# Reading a minibinder's interface with a polyketide cyclase

On the polyketide cyclase from Kocuria, an 84-residue minibinder covers a surface of strands bearing aromatic, aliphatic and threonine side chains, along with a loop and a helical rim rich in positive charge.

Target sequence: MAEDPEKQWQHSDSIDIVVEPEVLYDMVTNPKRIGEWSPICRGGEWKNSGTGKVGDVFTGRNVVGDVEWTTISEVLVADHPREFAWLVAPDLGGVARWSYIIEPTDNGSRLTETWHVLPTGREWLRKNRGEDAPDKRREAARRGIPETLAAIKRVAENEAANGC

Starting binder: GFIEEILKISKKIMDDFGLLLTSEQVEKFFRKKLGDDQKFEDVDWKELKKAAEKESKDEFEKSNMLALIGFLELVEKEEAKAKQ

Structure prediction before any mutation:
């Protein structure tokens, strides 16, 4: 049976990290550090002297084998230290919205990573990829988000331990 | 034909790796550069990459087209290994 139509376009997951919200926010919102936890993105940079504010644009350099390509993203939310959100492919009207939501806990932070395809992105994907693209992309997010969160946790907690 | 095969593989690659090219621009590119009687093993990958560099409208399109061509080259290499 088909799931709720909105569920096919989104996924999120969370992890507890023993690091303060402000430290975690500064880490996960630095494009140059993405390669420390991303399986394919080797890092990125702010365009036009961006500093992570709403409207700033950053690139990501992805590598698989010897194949390399660039993504472009625009910051939508920069609510330090609680939420950082960005829009992939803003020039196409925005395909996917990603976010980090950070909530304080007694021992540190709860980090939630979200993925959401916007209505304009849904139309683009159906036109250019066909009917099964939502399921394939959601499945990729279902696998990738927990792995990314675990990698962020390891990097953040290891860095905090060594810094002490 | 071969062009339809390339377009089918390209769609899978773009979906699997999140490349952001329209189906129209990919189809237009390959229909101009490839022949329907061509074999996968005979594709000149370097010439396709040069064409993508010259014909892409911006760095984003160039990056994604080069990646698509690079992945197609990898698929051809894997098919060659499987036939041994």
């Amino acid at each position: 049976m088909a799931e709720d139509p909105e569920k096919q376009w989104q996924h999120s997951d969370s992890i507890d990290i023993v690091v303060e919200p402000e430290v975690l926010y500064d880490m996960v919102t630095n494009p140059k550090r993405i390669g420390e936890w991303s399986p394919i993105c080797r890092g990125g940079e702010w365009k036009n002297s961006g500093t992570g504010k709403v409207g700033d644009v950053f690139t990501g350099r992805n590598v698989v084998g010897d194949v390399e390509w660039t993504t472009i993203s625009e910051v939508l939310v920069a609510d330090h230290p609680r939420e950082f959100a960005w829009l992939v492919a803003p020039d196409l009207g925005g395909v996917a919205r990603w976010s980090y939501i950070i909530e304080p806990t007694d021992n540190g932070s709860r980090l939630t990573e979200t993925w959401h395809v916007l209505p304009t992105g849904r139309e683009w994907l159906r036109k250019n990829r066909g009917e099964d693209a939502p399921d394939k992309r959601r499945e990729a997010a279902r696998r990738g988000i927990p792995e990314t969160l675990a990698a962020i946790k390891r990097v953040a907690e290891n860095e905090a331990a060594n810094g002490c | 034909g071969f062009i339809e095969e390339i377009l089918k593989i390209s769609k899978k690659i773009m979906d699997d790796f999140g490349l952001l090219l329209t189906s129209e621009q990919v189809e237009k590119f390959f229909r101009k550069k490839l022949g329907d009687d061509q074999k996968f093993e005979d594709v000149d990958w370097k010439e396709l990459k040069k064409a993508a560099e010259k014909e892409s409208k911006d760095e984003f399109e160039k990056s994604n087209m080069l990646a698509l061509i690079g992945f197609l080259e990898l698929v051809e290499k894997e098919e060659a290994k499987a036939k041994q």

All structures and outcomes here are computed, and none has been confirmed by experiment. Each trial edits binder residues in the current lead, initially the starting design.

## The loop after helix 1 and the neighbouring helices

Binder Leu20 touches target Leu92 and Trp124, Gly70 grazes target Val67, and Phe71 covers target Val64, Val67 and Trp69. Does Leu20→Val + Gly70→Leu + Phe71→Asn sacrifice binding strength?

Yes, much of the predicted strength is lost. Val20 adds target Ala89 and Leu70 meets target Val67, but Asn71 keeps only Val67. A small polar group probably covers this hydrophobic patch poorly, though no edit is isolated.

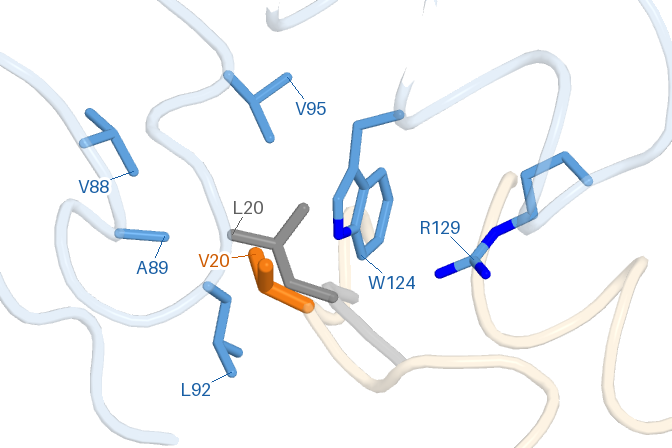
Leu20→Val near target Ala89, Leu92 and Trp124, with the old side chain gray, the new orange and target residues blue. Only one of the repeated predictions is pictured each time, with dashes for its possible hydrogen bonds; the text goes by what most predictions agree on, which may be fewer bonds.

Binder Gly18 brushes target Arg137, Leu19 touches target Trp69 and Arg129, and Phe60 rests on target Ile72. With Phe71's patch again involved, would Gly18→Asp + Leu19→Phe + Phe60→Tyr + Phe71→Val bind better or worse than the current lead?

Worse, by prediction. Asp18 forms a salt bridge with target Arg137, Phe19 adds target Val67, and Tyr60 keeps its contact. Val71 loses target Val64 and Trp69, which may outweigh the gains.

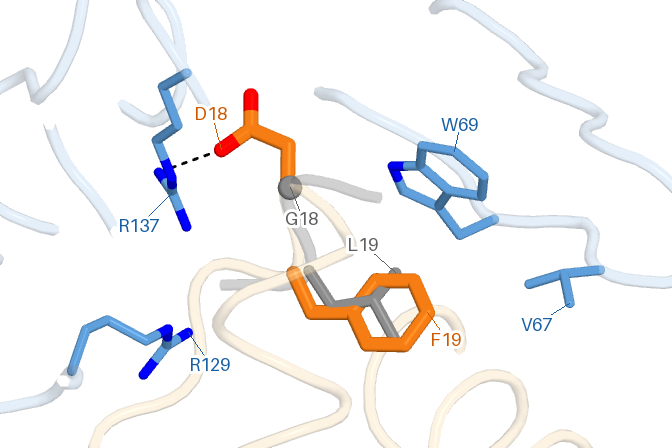
Gly18→Asp + Leu19→Phe beside target Val67, Trp69, Arg129 and Arg137.

Binder Lys11 and Met14 lean on target Arg129, Ser23 hydrogen-bonds to target Asn128, and Phe71 covers the strands. What is the verdict on Lys11→Ser + Met14→Glu + Ser23→Tyr + Phe71→Met?

Unfavourable, with much weaker modelled binding. Ser11 and Glu14 make polar contacts with target Arg129, but the binder loop loses its backbone hydrogen bonds to that arginine. Tyr23 keeps only a backbone bond, and Met71 misses target Val64. Any of these losses could contribute.

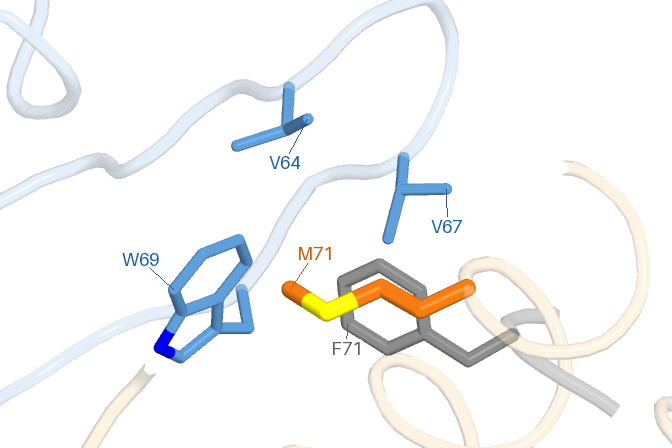
Phe71→Met beside target Val64, Val67 and Trp69.

Binder Leu21's backbone hydrogen-bonds to target Arg129, Ser63 bonds to target Thr70's backbone, and Leu20 and Phe71 make hydrophobic contacts. Would Leu20→Ile + Leu21→Phe + Ser63→Phe + Phe71→Ile lose grip?

Yes, its predicted grip loosens greatly. The binder cannot be placed reliably, so contacts offer no explanation.

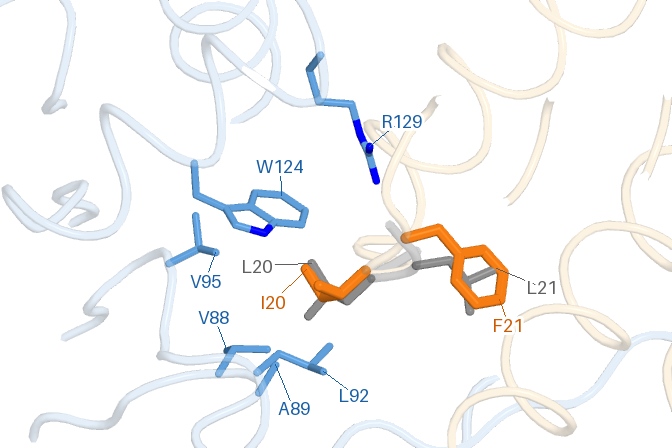
Leu20→Ile + Leu21→Phe with target Leu92, Trp124 and Arg129.

Binder Phe17 touches target Val64 and Trp69, Ala67 touches that same tryptophan, Leu74 meets target Val67, and Leu21 bonds to target Arg129. Is binding diminished by Phe17→Tyr + Leu21→Val + Ala67→Ser + Leu74→Ala?

Yes, computed binding is sharply diminished. The complex is too uncertain to reveal why, and the starting design remains the current lead.

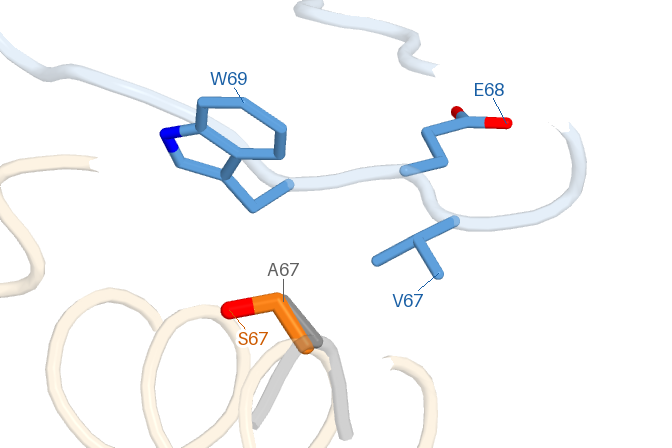
Ala67→Ser with target Val67, Glu68 and Trp69.

Binder Lys11 hydrogen-bonds to target Arg129's backbone, Leu20 touches target Leu92 and Trp124, and Glu61 has no stable partner. Does Lys11→Ile + Leu20→Tyr + Glu61→Arg enhance binding?

Yes, it enhances predicted binding, and all three edits carry forward. Ile11 lies against target Arg129, Tyr20 spans target Val88, Ala89, Leu92 and Val95, and Arg61 forms a salt bridge with target Asp91. Broader nonpolar contact may help, but no single edit can be credited.

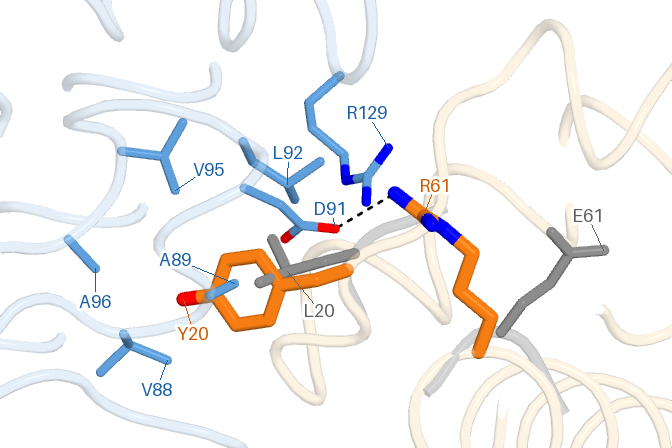
Leu20→Tyr + Glu61→Arg near target Val88, Ala89, Asp91, Leu92 and Val95.

## The charged rim and the surface around target Ala89

Binder Asp15, in helix 1, touches target Arg129 and forms a salt bridge with target Arg137. Does Asp15→Gln sacrifice binding strength?

No, predicted strength is preserved, and the current lead stands. Gln15 hydrogen-bonds to target Arg137 and the backbone of target Ala133, perhaps compensating for the lost charge pair.

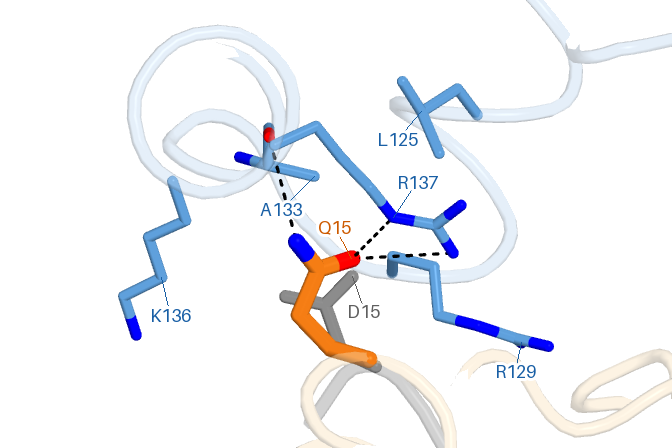
Asp15→Gln among target Arg129, Ala133, Lys136 and Arg137.

Binder Tyr20 reaches from its loop across target Val88, Ala89, Leu92 and Val95. Would Tyr20→Ile bind better or worse?

Neither: it is predicted to bind about the same and is not kept. Ile20 retains only target Ala89, and binder Arg61 loses its salt bridge, suggesting that neither the ring nor the bridge is essential.

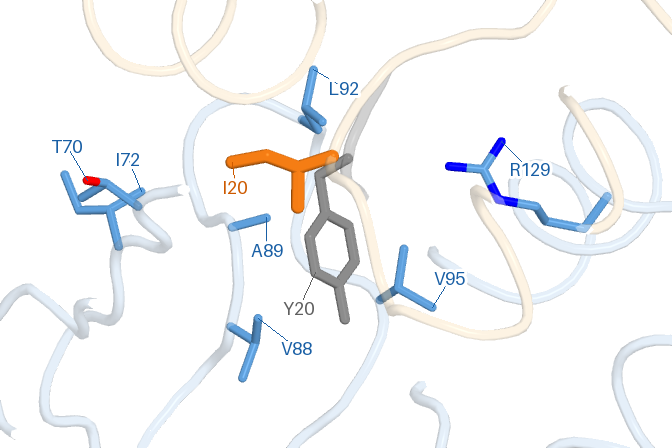
Tyr20→Ile near target Val88, Ala89, Leu92 and Val95.

Starting from those same hydrophobic contacts, what is the verdict on Tyr20→Gln?

Favourable: modelled binding improves, and Gln20 joins the current lead. It touches target Thr71 and Ala89 and hydrogen-bonds to target Ile72's backbone. Its amide probably satisfies a strand backbone group that tyrosine and isoleucine leave unpaired.

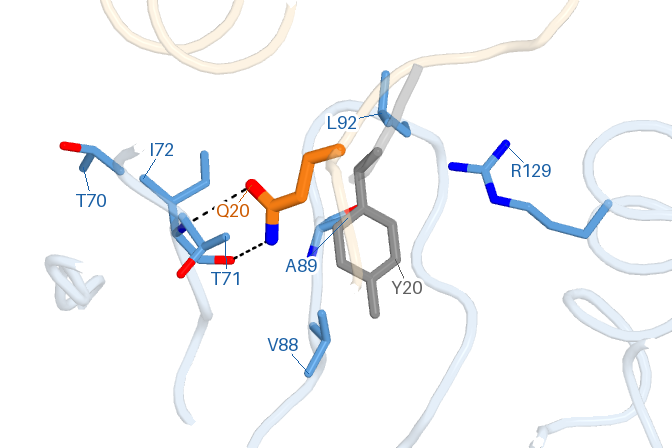
Tyr20→Gln beside target Thr71, Ile72 and Ala89.

## Helix 4 and the binder loop

Binder Gly18 skims target Trp69 and Thr71, while Phe60 now covers target Lys47, Thr59, Thr70 and Ile72. Leu74 grazes target Val67, and Ala80 has no lasting contact. Would Gly18→Glu + Phe60→Tyr + Leu74→Ile + Ala80→Arg lose grip?

No, its grip is expected to tighten, and all four edits are kept. Glu18 settles against target Arg137, while contacts at the other three positions are unchanged. An acid may suit the positive rim, but its contribution is not isolated.

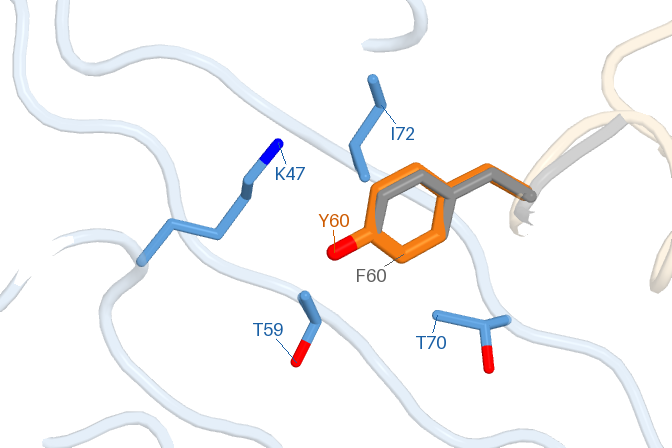
Phe60→Tyr with target Lys47, Thr59, Thr70 and Ile72.

Binder Gln20 and Ser63 bond to the backbone of target Ile72 and Thr70, respectively, and Arg61 pairs with target Asp91. Is binding diminished by Gln20→Leu + Arg61→Glu + Ser63→Asn?

Yes, predicted binding falls steeply. Leu20 touches target Ala89 and Leu92, Glu61 has no partner, and Asn63 keeps the backbone bond. Losing glutamine's hydrogen bond plausibly contributes, as may binder Tyr60's separation from target Lys47 and Thr59.

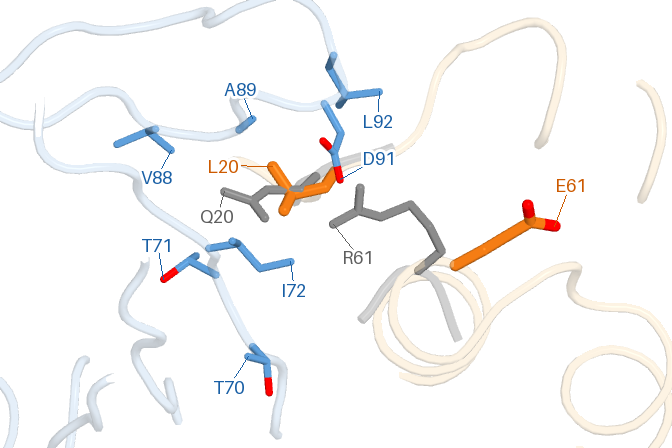
Gln20→Leu + Arg61→Glu near target Ile72, Ala89, Asp91 and Leu92.

Binder Glu18 and Leu21 contact target Arg137 and Arg129, Tyr60 spans target Lys47 and the strands, and Arg61 holds target Asp91. Does Glu18→Trp + Leu21→Arg + Tyr60→Leu + Arg61→His enhance binding?

No, it reduces computed binding. Trp18 adds target Trp98 and Arg21 keeps its backbone bond, but His61 loses the salt bridge and Leu60 trades target Lys47 and Thr59 for Thr71. Losing the ring at 60 or the acid at 18 might be responsible.

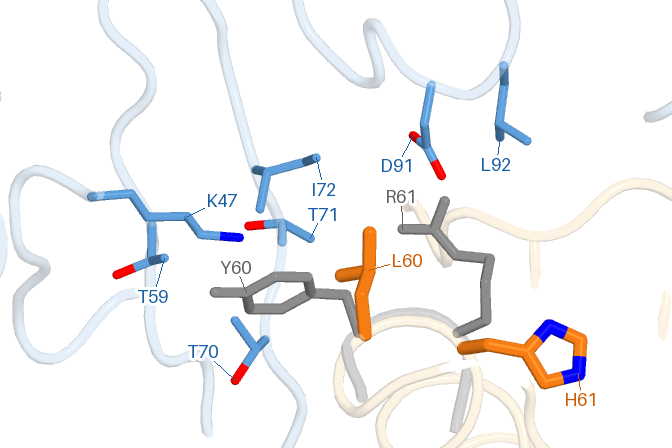
Tyr60→Leu + Arg61→His near target Lys47, Thr59, Ile72 and Asp91.

Binder Arg61 forms its salt bridge with target Asp91. Does Arg61→Glu alone sacrifice binding strength?

No, modelled strength is preserved, and Arg61 stays. Glu61 makes no stable contact, so the bridge seems dispensable. Binder Asp58 also ceases to sit near target Asp91, possibly easing repulsion.

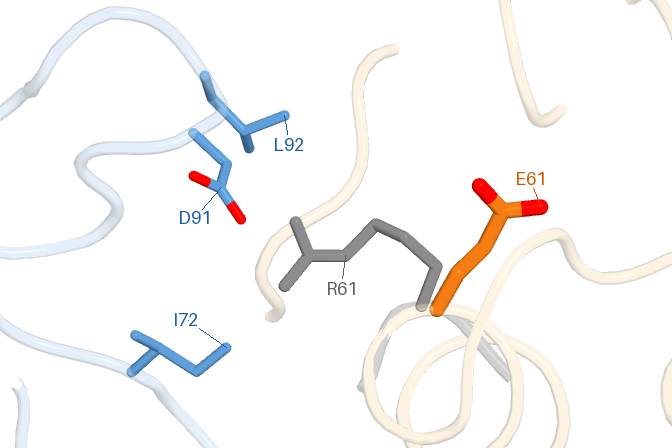
Arg61→Glu with target Ile72, Asp91 and Leu92.

## Around target Trp69 and along the rim

Binder Phe17 rests on target Val64 and Trp69, while Leu21 and Ser63 hydrogen-bond to target Arg129 and Thr70. Would Phe17→Tyr + Leu21→Ala + Ser63→Asn bind better or worse?

Far worse, the prediction says. Tyr17 and Ala21 preserve their contacts, but Asn63 loses the hydrogen bond and binder Asn64 leaves target Trp69. Helix 4 may sit less snugly, though the other edits could also matter.

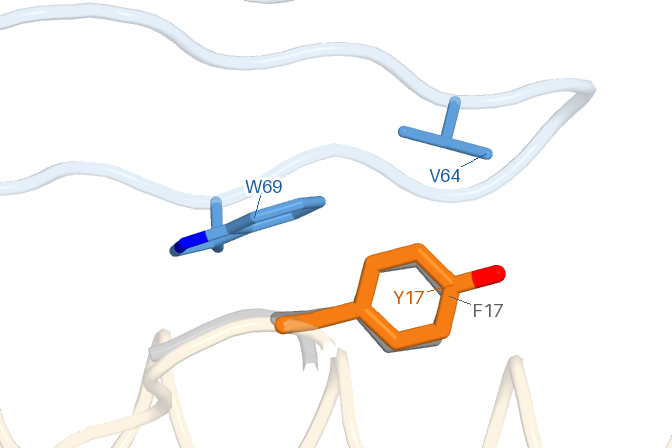
Phe17→Tyr beside target Val64 and Trp69.

Binder Asp15 now forms salt bridges with target Lys136 and Arg137. What is the verdict on Asp15→Arg?

Neutral: predicted binding is essentially unchanged, and Asp15 stays. Arg15 pairs with target Asp132 instead, so the rim apparently offers partners for either charge.

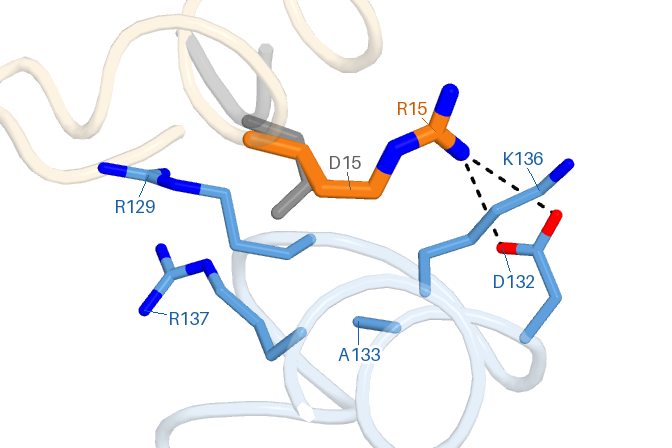
Asp15→Arg among target Asp132, Lys136 and Arg137.

Binder Phe17, in helix 1, lays its ring on target Val64 and Trp69. Would Phe17→Met lose grip?

No, its expected grip stays about the same, and Phe17 remains. Met17 touches both residues, suggesting that a flexible hydrophobic chain can replace the ring.

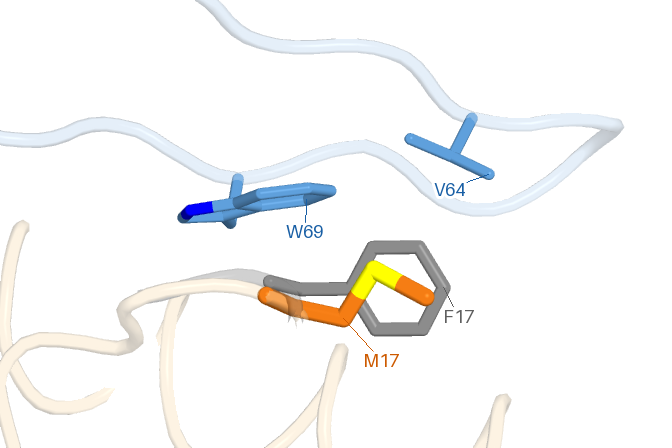
Phe17→Met beside target Val64 and Trp69.

Binder Ser63 hydrogen-bonds to target Thr70's backbone. Is binding diminished by Ser63→Tyr?

Yes, modelled binding is diminished. Tyr63 only skims target Glu68, Trp69 and Thr70, the hydrogen bond disappears, and binder Asn64 loses target Trp69. The ring is probably too bulky for this close approach.

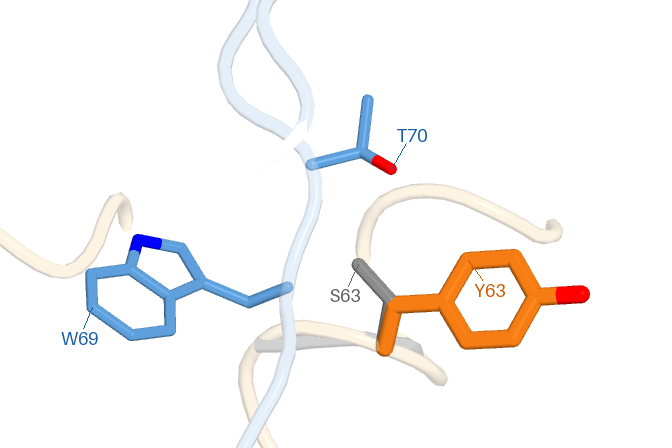
Ser63→Tyr beside target Trp69 and Thr70.

## The whole interface

The best design carries Lys11→Ile + Gly18→Glu + Leu20→Gln + Phe60→Tyr + Glu61→Arg + Leu74→Ile + Ala80→Arg. It is predicted to bind far better than the start, with a confidently modelled interface.

Its sequence: GFIEEILKISIKIMDDFELQLTSEQVEKFFRKKLGDDQKFEDVDWKELKKAAEKESKDEYRKSNMLALIGFLEIVEKEERKAKQ

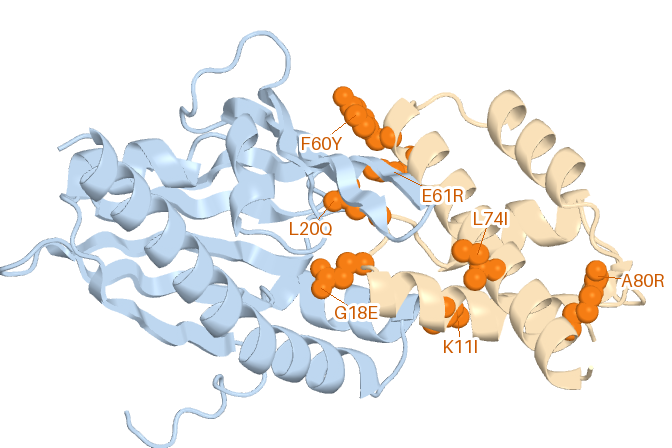
The final complex, with the target pale blue, the binder pale orange and side chains that differ from the start as orange spheres.

The predictions favor a binder that hydrogen-bonds to the target's strand backbone, through glutamine at binder position 20 and a small serine at 63. Single edits support both choices. They also favor hydrophobic cover over target Val64, Val67 and Trp69, with phenylalanine or methionine at binder position 17 and probably phenylalanine at 71. Every replacement at 71 fares worse, though always alongside other edits.

Grouped edits give more tentative support to binder Ile11, Glu18, an aromatic ring at 60, and the loop's backbone bonds to target Arg129. Binder positions 15 and 61 tolerate either charge. The predictions argue against bulk at 63, giving up the amide at 20, and smaller or polar side chains at 71.